Mutations in a nanobody against a bacterial secondary thiamine-phosphate synthase enzyme

The surface this nanobody covers on its target, a bacterial secondary thiamine-phosphate synthase enzyme, is the exposed face of a helix together with an adjoining strand and loop. Every structure and binding effect described here is computed, and none is measured.

Target sequence: MDVIEVSSQRRRQLVDVTTFIQEAVAASGVTDGICHVAVPHTTAAVLLNENADPAVGEDILNALTAVLPTISWRHSEGNSDAHFLSTLVGHSVAVPISTSELSLGRWQAVYLLELDGPRRREIWVTCLRA

Starting binder: QVQLVESGGGLVQPGGSLRLSCAASRSLDNVYIAGWYRQAPGKERESVASHFSSRPPAYADSVKGRFTISRDNAKNTVYLQMNSLKPEDTAVYYCTTREYGERPPSWGQGTQVTVSS

In silico complex, binder last:
């Protein structure tokens, strides 16, 4: 298992981590297999989405804010929205490895979704040989 | 795509040394992975060494302590210093680079290394 550290700069942010994951895949020596990417946090998530049009990322963040329920949160730290959104999005993805590279669609990137930043976050990368 | 041209291969005795060079057609400033692969006849291509922008270099177990990857951005060149060469290091060695963005990696044409007494 490989550990990557990234920093977020805003409360909610999509951070493109694709190049860090590609470096981890290259360092693993796995030619063909599966790359598992996980975030070990309760207020962040990981996802695959488009990195070509920056409006897509903006729309995703705005939509995530808009789905928040108007309820009385009980968590005393005041970050229940981050916990809720992290639960909805999820904490891991699996991406195929082929020819020693992540197999991503033309428009896909791997994103850390920061939901309670700015923070230093870990990304756990495990490459499994097929 | 950037053009990569390898040089420095040849015939060497066991225990000898070679330095491979990989000249790139443009600046390495946009390259975040530079690497060397090798392929022996009848075998799969394998990673030998990789140089990264955001982590230490990685080496195949079979070459650790004997091979060193480096790069010289002023000369747009990636190097592989190969020491204590063994017959099992005999292969065609390929240079590769990956630039930021969604482009596939670039590959050189390869240079033959033969370790034989």
């Amino acid at each position: 298992m490989d550990v990557i550290e990234v920093s977020s700069q805003r409360r909610r942010q999509l951070v493109d981590v694709t190049t860090f994951i590609q470096e981890a895949v290259a360092a693993s020596g796995v030619t063909d297999g599966i790359c598992h990417v996980a975030v070990p946090h309760t207020t962040a998530a990981v996802l695959l989405n488009e990195n070509a049009d920056p409006a897509v990322g903006e729309d995703i963040l705005n939509a995530l804010t808009a789905v928040l329920p108007t309820i009385s949160w009980r968590h005393s730290e005041g970050n229940s929205d981050a916990h809720f959104l992290s639960t909805l999005v999820g904490h891991s993805v699996a991406v195929p490895i082929s020819t020693s590279e992540l197999s991503l669609g033309r428009w896909q990137a791997v994103y850390l979704l920061e939901l309670d930043g700015p923070r230093r976050r870990e990304i756990w990368v495990t490459c499994l040989r097929a | 795509q950037v053009q990569l041209v390898e040089s420095g291969g040849g015939l060497v005795q066991p225990g000898g040394s070679l330095r491979l060079s990989c000249a790139a057609s443009r600046s390495l400033d946009n390259v975040y992975i530079a690497g060397w692969y090798r392929q022996a006849p009848g075998k799969e291509r394998e990673s030998v060494a990789s140089h990264f922008s955001s982590r230490p270099p990685a080496y195949a177990d079979s070459v650790k302590g004997r091979f060193t990857i480096s790069r010289d951005n002023a000369k747009n060149t990636v190097y592989l210093q190969m020491n204590s060469l063994k017959p099992e290091d005999t292969a065609v060695y390929y240079c590769t680079t990956r630039e930021y963005g969604e482009r596939p990696p670039s590959w050189g044409q390869g240079t033959q290394v033969t370790v034989s007494s």

Numbering is sequential along each chain, with no antibody scheme applied. At the start, binder Tyr32 and Ile33 in CDR1 and Phe52 in CDR2 lie along the target helix, which runs from polar Thr19, Gln22 and Glu23 to small, nonpolar Ala26 and Ala27. Each design is made from the running best, initially this starting binder, and compared with it.

The first design combines Tyr32His and Ser54Trp. The tyrosine rests on target Thr19, Gln22 and Glu23, while the CDR2 serine touches target Phe20 and hydrogen-bonds to Glu23 through both backbone and side chain. With these mutations, the binder is expected to bind far less tightly. No reliable bound arrangement emerges. A smaller ring at 32 or crowding at 54 could be responsible, but the effects cannot be separated.

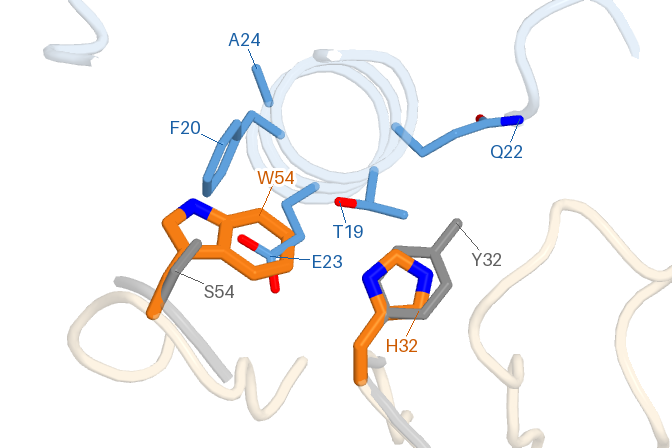
Tyr32His and Ser54Trp laid onto the earlier pose, with old side chains gray, new ones orange, and target Thr19, Phe20, Gln22 and Glu23 blue. Throughout, dashed lines are the polar contacts of just the one model drawn; the text counts only contacts that most of the models share.

Arg98His replaces a CDR3 arginine that forms a salt bridge with target Glu101. Predicted binding is improved, and the mutation is carried forward. The histidine hydrogen-bonds to Glu101 and also meets target Gln22, while binder Arg103 gains contact with target Leu104 and a hydrogen bond to the target's Gln108 backbone. A compact ring may let CDR3 settle closer.

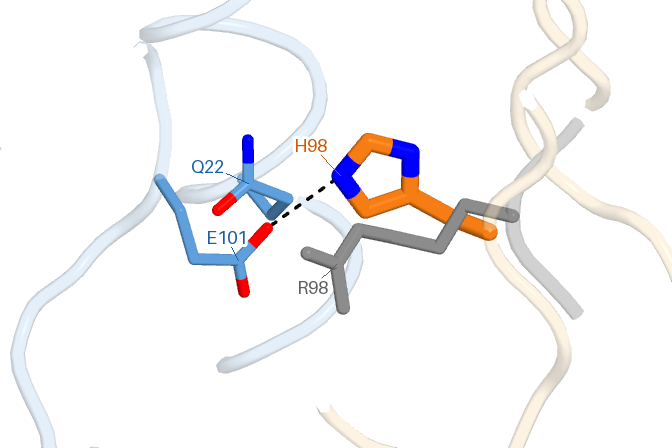
Arg98His with target Gln22 and Glu101.

Pro105Gly removes a CDR3 proline that lies against target Glu101. On this prediction, it would make binding much weaker. The binder cannot be placed with confidence; in this sequence context, the loop may depend on proline's stiffness.

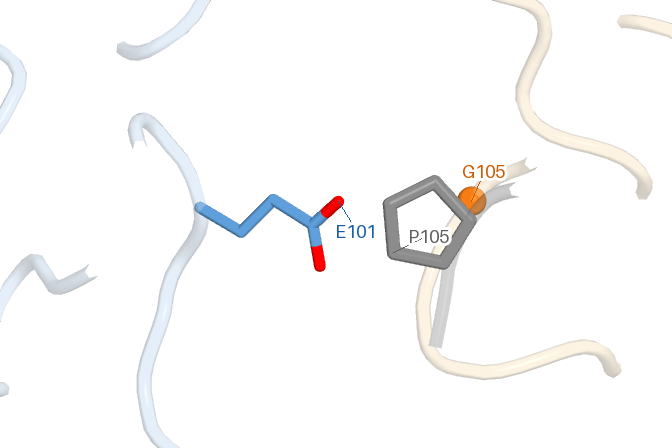
Pro105Gly beside target Glu101.

Ser50Asn enlarges a CDR2 residue that only grazes target Ala26. The design is a predicted improvement on the running best and takes its place. Asparagine makes the same marginal contact, so the contacts do not explain the gain.

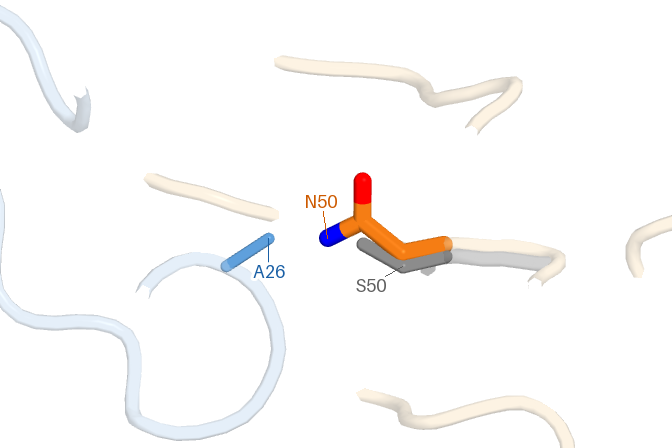
Ser50Asn near target Ala26.

Here His98Trp and Pro105Gly are examined together. The histidine lies against target Gln22 and Glu101, hydrogen-bonding to the latter, which the proline also touches. Modelled binding is enhanced, and both mutations are kept. Trp98 retains the histidine's contacts and adds target Ser100, while the Gly105 backbone hydrogen-bonds to Glu101. Binder Tyr37 and Arg103 gain hydrogen bonds to target Ser100 and the Arg106 backbone, respectively, and binder Trp107 meets target Thr99. Since Pro105Gly alone was unfavorable earlier, its effect appears to depend on context. Glycine may make room for the larger ring, but neither mutation can be credited separately.

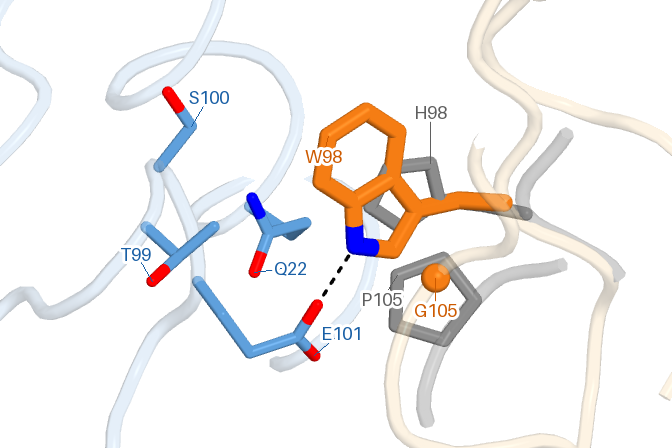
His98Trp and Pro105Gly with target Gln22, Thr99, Ser100 and Glu101.

Ile33Leu moves the branch point of a side chain seated on target Gln22, Glu23 and Ala26. Against the running best, it is predicted to give a poorer binder. Leucine keeps Gln22 and Ala26 but loses Glu23, suggesting that shape matters here as well as hydrophobicity.

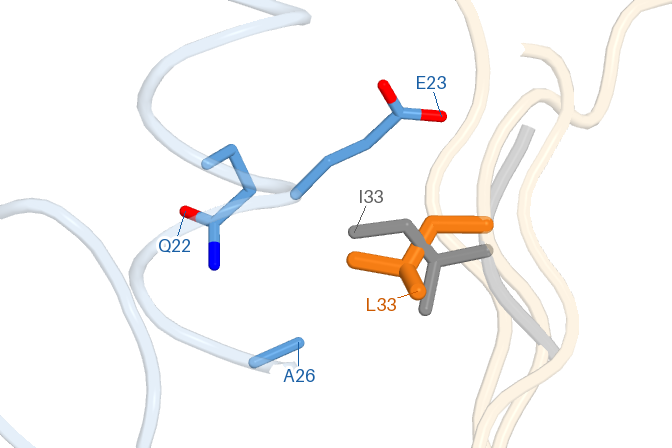
Ile33Leu with target Gln22, Glu23 and Ala26.

Phe52Thr replaces the ring that spans target Glu23, Ala26 and Ala27. With it, the binder is expected to bind much less tightly. Threonine reaches only Glu23. Binder Asn50 now lies against target Ala26 and hydrogen-bonds to its backbone, but this apparently cannot replace a broad nonpolar cover over the alanines.

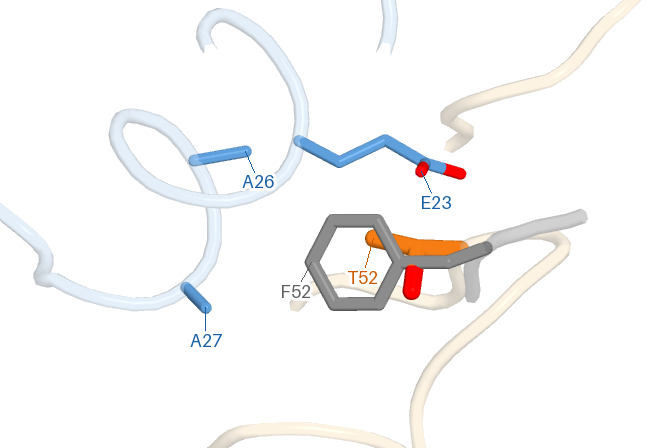
Phe52Thr with target Glu23, Ala26 and Ala27.

Tyr32Trp changes the aromatic group resting on target Thr19, Gln22 and Glu23. Computed binding is severely impaired. The model yields no dependable complex, and the wider indole may not fit where the tyrosine ring does.

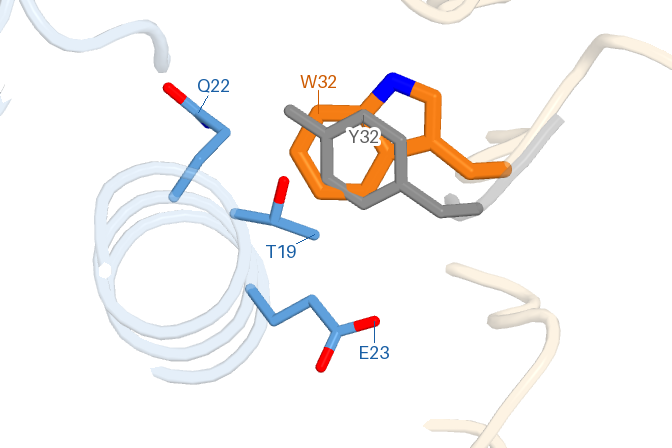
Tyr32Trp with target Thr19, Gln22 and Glu23.

Tyr32Arg puts a positive charge in place of the same tyrosine, beside target Thr19, Gln22 and acidic Glu23. On this prediction, binding would be far weaker. The binder's placement is uncertain, and any attraction to the glutamate seems insufficient to offset losing the ring.

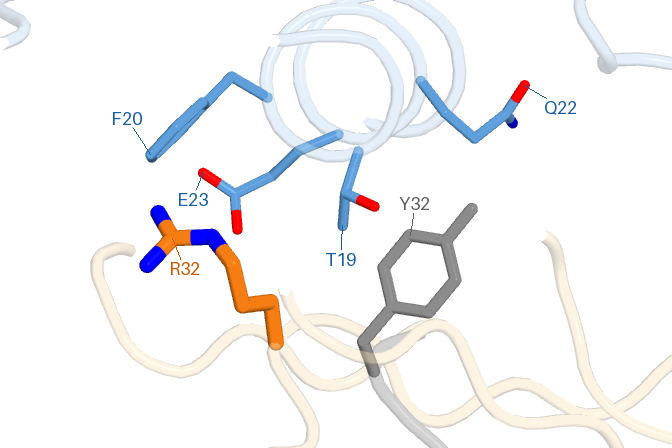
Tyr32Arg with target Thr19, Phe20, Gln22 and Glu23.

Phe52Lys exchanges the ring over target Glu23, Ala26 and Ala27 for a flexible, charged chain. The prediction is a large regression from the running best, with no trustworthy pose. As with threonine, the likely cost is the loss of a flat hydrophobic partner for the alanines.

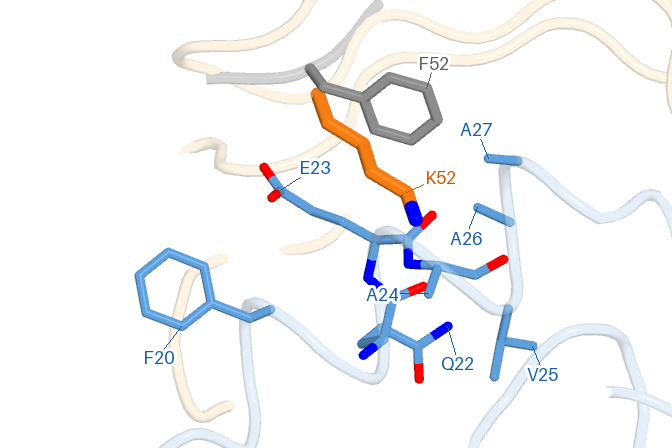
Phe52Lys laid onto the earlier pose, with target residues including Glu23, Ala26 and Ala27.

Here Ser53Lys is examined, at a CDR2 position whose backbone hydrogen-bonds to target Glu23. Predicted binding is essentially unaffected, and the running best keeps serine. The bond persists with lysine, probably because a main-chain contact asks little of the side chain.

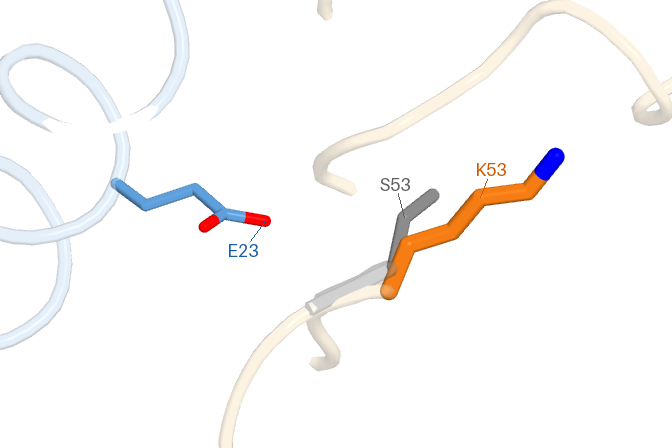
Ser53Lys beside target Glu23.

Arg55Phe replaces a CDR2 arginine that forms a salt bridge with Asp2 on the target strand and touches target Ala24. It is predicted to leave a much poorer binder than the running best. Phenylalanine rests on target Glu23 instead, and binder Pro104 gains contact with target Glu101. Neither seems to make up for the lost charge pair.

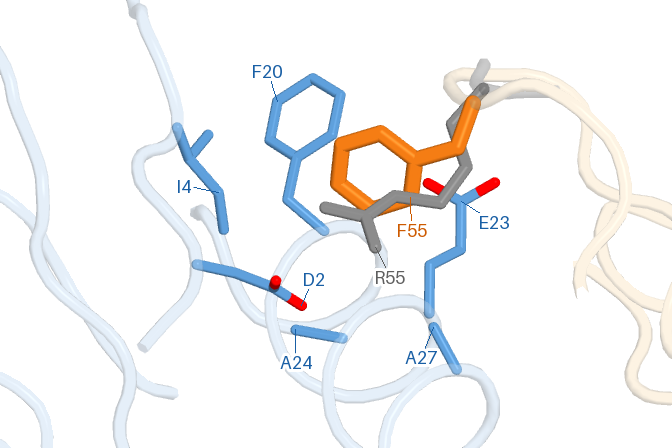
Arg55Phe with target residues including Asp2, Glu23 and Ala24.

Ile33His introduces a polar ring where isoleucine meets target Gln22, Glu23 and Ala26. With this mutation, the binder is expected to bind far less tightly. Histidine retains only Ala26. Binder Ser53 gains a hydrogen bond to target Glu23, but Ser54 loses its backbone bond there, and binder Trp98 and Trp107 part from target Ser100 and Thr99, respectively. A local misfit thus appears to disturb the wider interface.

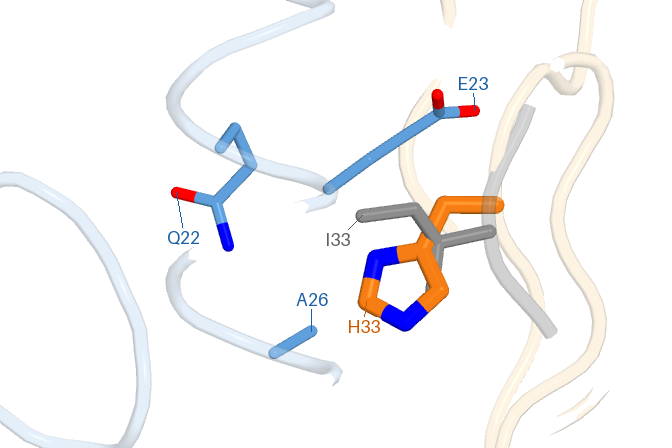
Ile33His with target Gln22, Glu23 and Ala26.

Tyr32Gly removes the side chain that covers target Thr19, Gln22 and Glu23. Modelled binding is greatly impaired. No well-defined complex results, plausibly because glycine offers no packing surface and loosens CDR1.

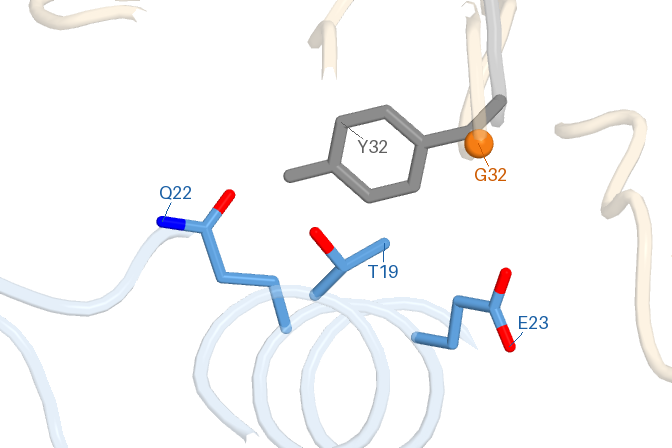
Tyr32Gly with target Thr19, Gln22 and Glu23.

Ile33Gln substitutes an amide for the hydrocarbon against target Gln22, Glu23 and Ala26. On this prediction, it would make binding much weaker. The pose is too uncertain to assign contacts, but the result fits a preference for a compact, nonpolar side chain.

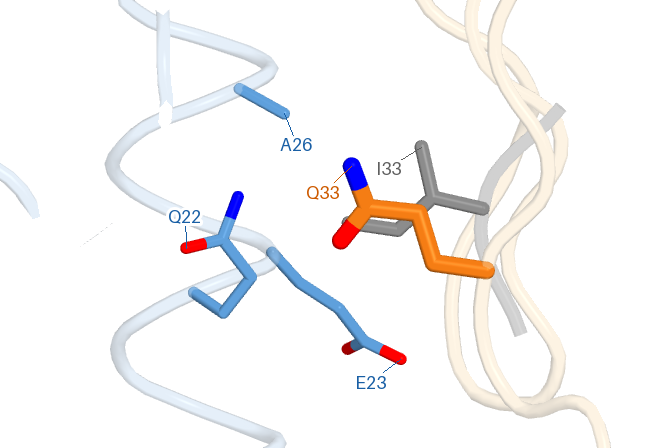
Ile33Gln with target Gln22, Glu23 and Ala26.

Ser53Gly and Tyr100Gly come together in the next design. The serine's backbone bonds to target Glu23, and the CDR3 tyrosine leans on target Thr19. The computed outcome is a steep regression from the running best, without a reliable placement. Lost tyrosine packing, a more flexible CDR2, or both could account for it.

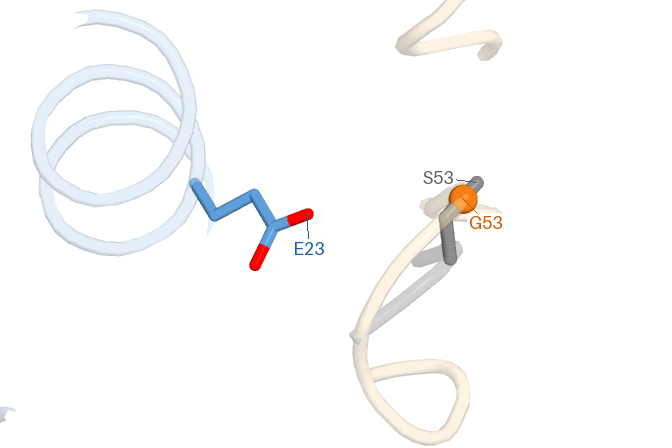
Ser53Gly beside target Glu23.

Here Asn50Lys is examined, where asparagine just brushes target Ala26. Predicted binding is sharply diminished. Lysine lies against Ala26 and hydrogen-bonds to its backbone, but binder Ile33, Tyr37 and Ala58 lose their packing against target Ala26, Ser100 and Ala27, respectively. The longer chain may gain its own contact by pushing other residues off the surface.

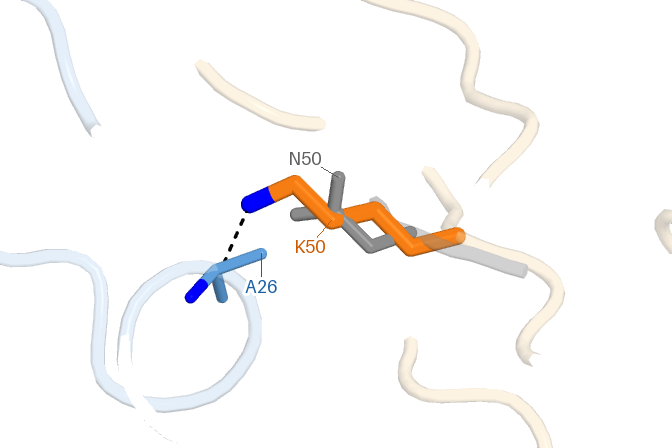
Asn50Lys near target Ala26.

Tyr32Ile trades the ring on target Thr19, Gln22 and Glu23 for a branched aliphatic group. Against the running best, it is predicted to give a poorer binder. Isoleucine keeps Thr19 and Glu23 but loses Gln22. Binder Tyr100 shifts from target Thr19 to Asp16, binder Trp98 exchanges target Ser100 for Thr19, and binder Arg103 loses its bond to the target's Arg106 backbone. Partly preserved packing may explain why the loss is milder than with the other replacements of Tyr32.

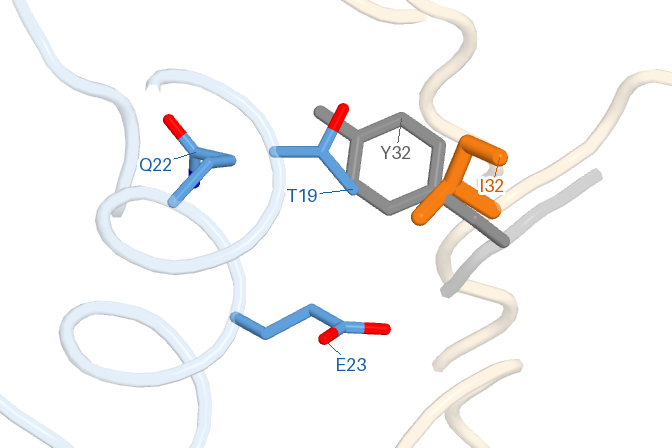
Tyr32Ile with target Thr19, Gln22 and Glu23.

The best design overall carries Ser50Asn, Arg98Trp (by way of histidine) and Pro105Gly. It is predicted to bind far better than the starting binder, and its interface is modelled with confidence.

Final binder: QVQLVESGGGLVQPGGSLRLSCAASRSLDNVYIAGWYRQAPGKERESVANHFSSRPPAYADSVKGRFTISRDNAKNTVYLQMNSLKPEDTAVYYCTTWEYGERPGSWGQGTQVTVSS

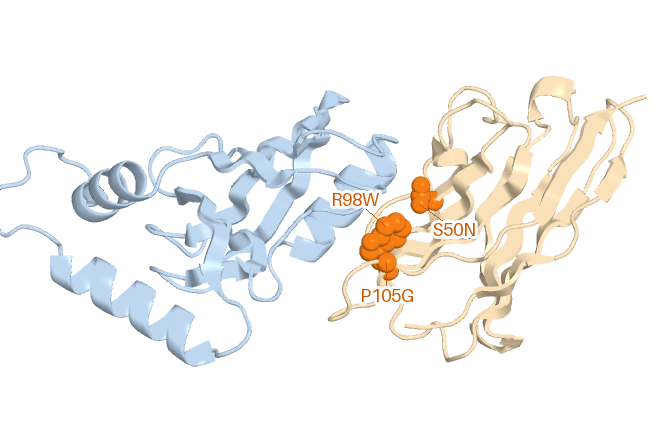
The whole final complex, with the target pale blue, the binder pale orange, and side chains that differ from the start as orange spheres.

Along the target helix, the predictions favor closely fitted packing from the binder: tyrosine at 32 over target Thr19, Gln22 and Glu23, isoleucine at 33, and phenylalanine at 52 over the alanines. They also favor binder Arg55 opposite target Asp2. The backbones of binder residues 53 and 54 and the Ser54 hydroxyl hold target Glu23, with lysine tolerated at 53. At binder position 50, asparagine is preferred to serine or lysine.

Toward the target's loops, the predictions favor binder Trp98 and Gly105 as a pair engaging target Glu101, supported by binder Arg103 and the framework residues Tyr37 and Trp107. They argue against glycine at 105 without the accompanying changes, polar replacements at 33 or 52, every tested replacement of Tyr32, and giving up the Arg55 salt bridge. They also disfavor trading a packing ring for a positive charge merely because target Glu23 is nearby.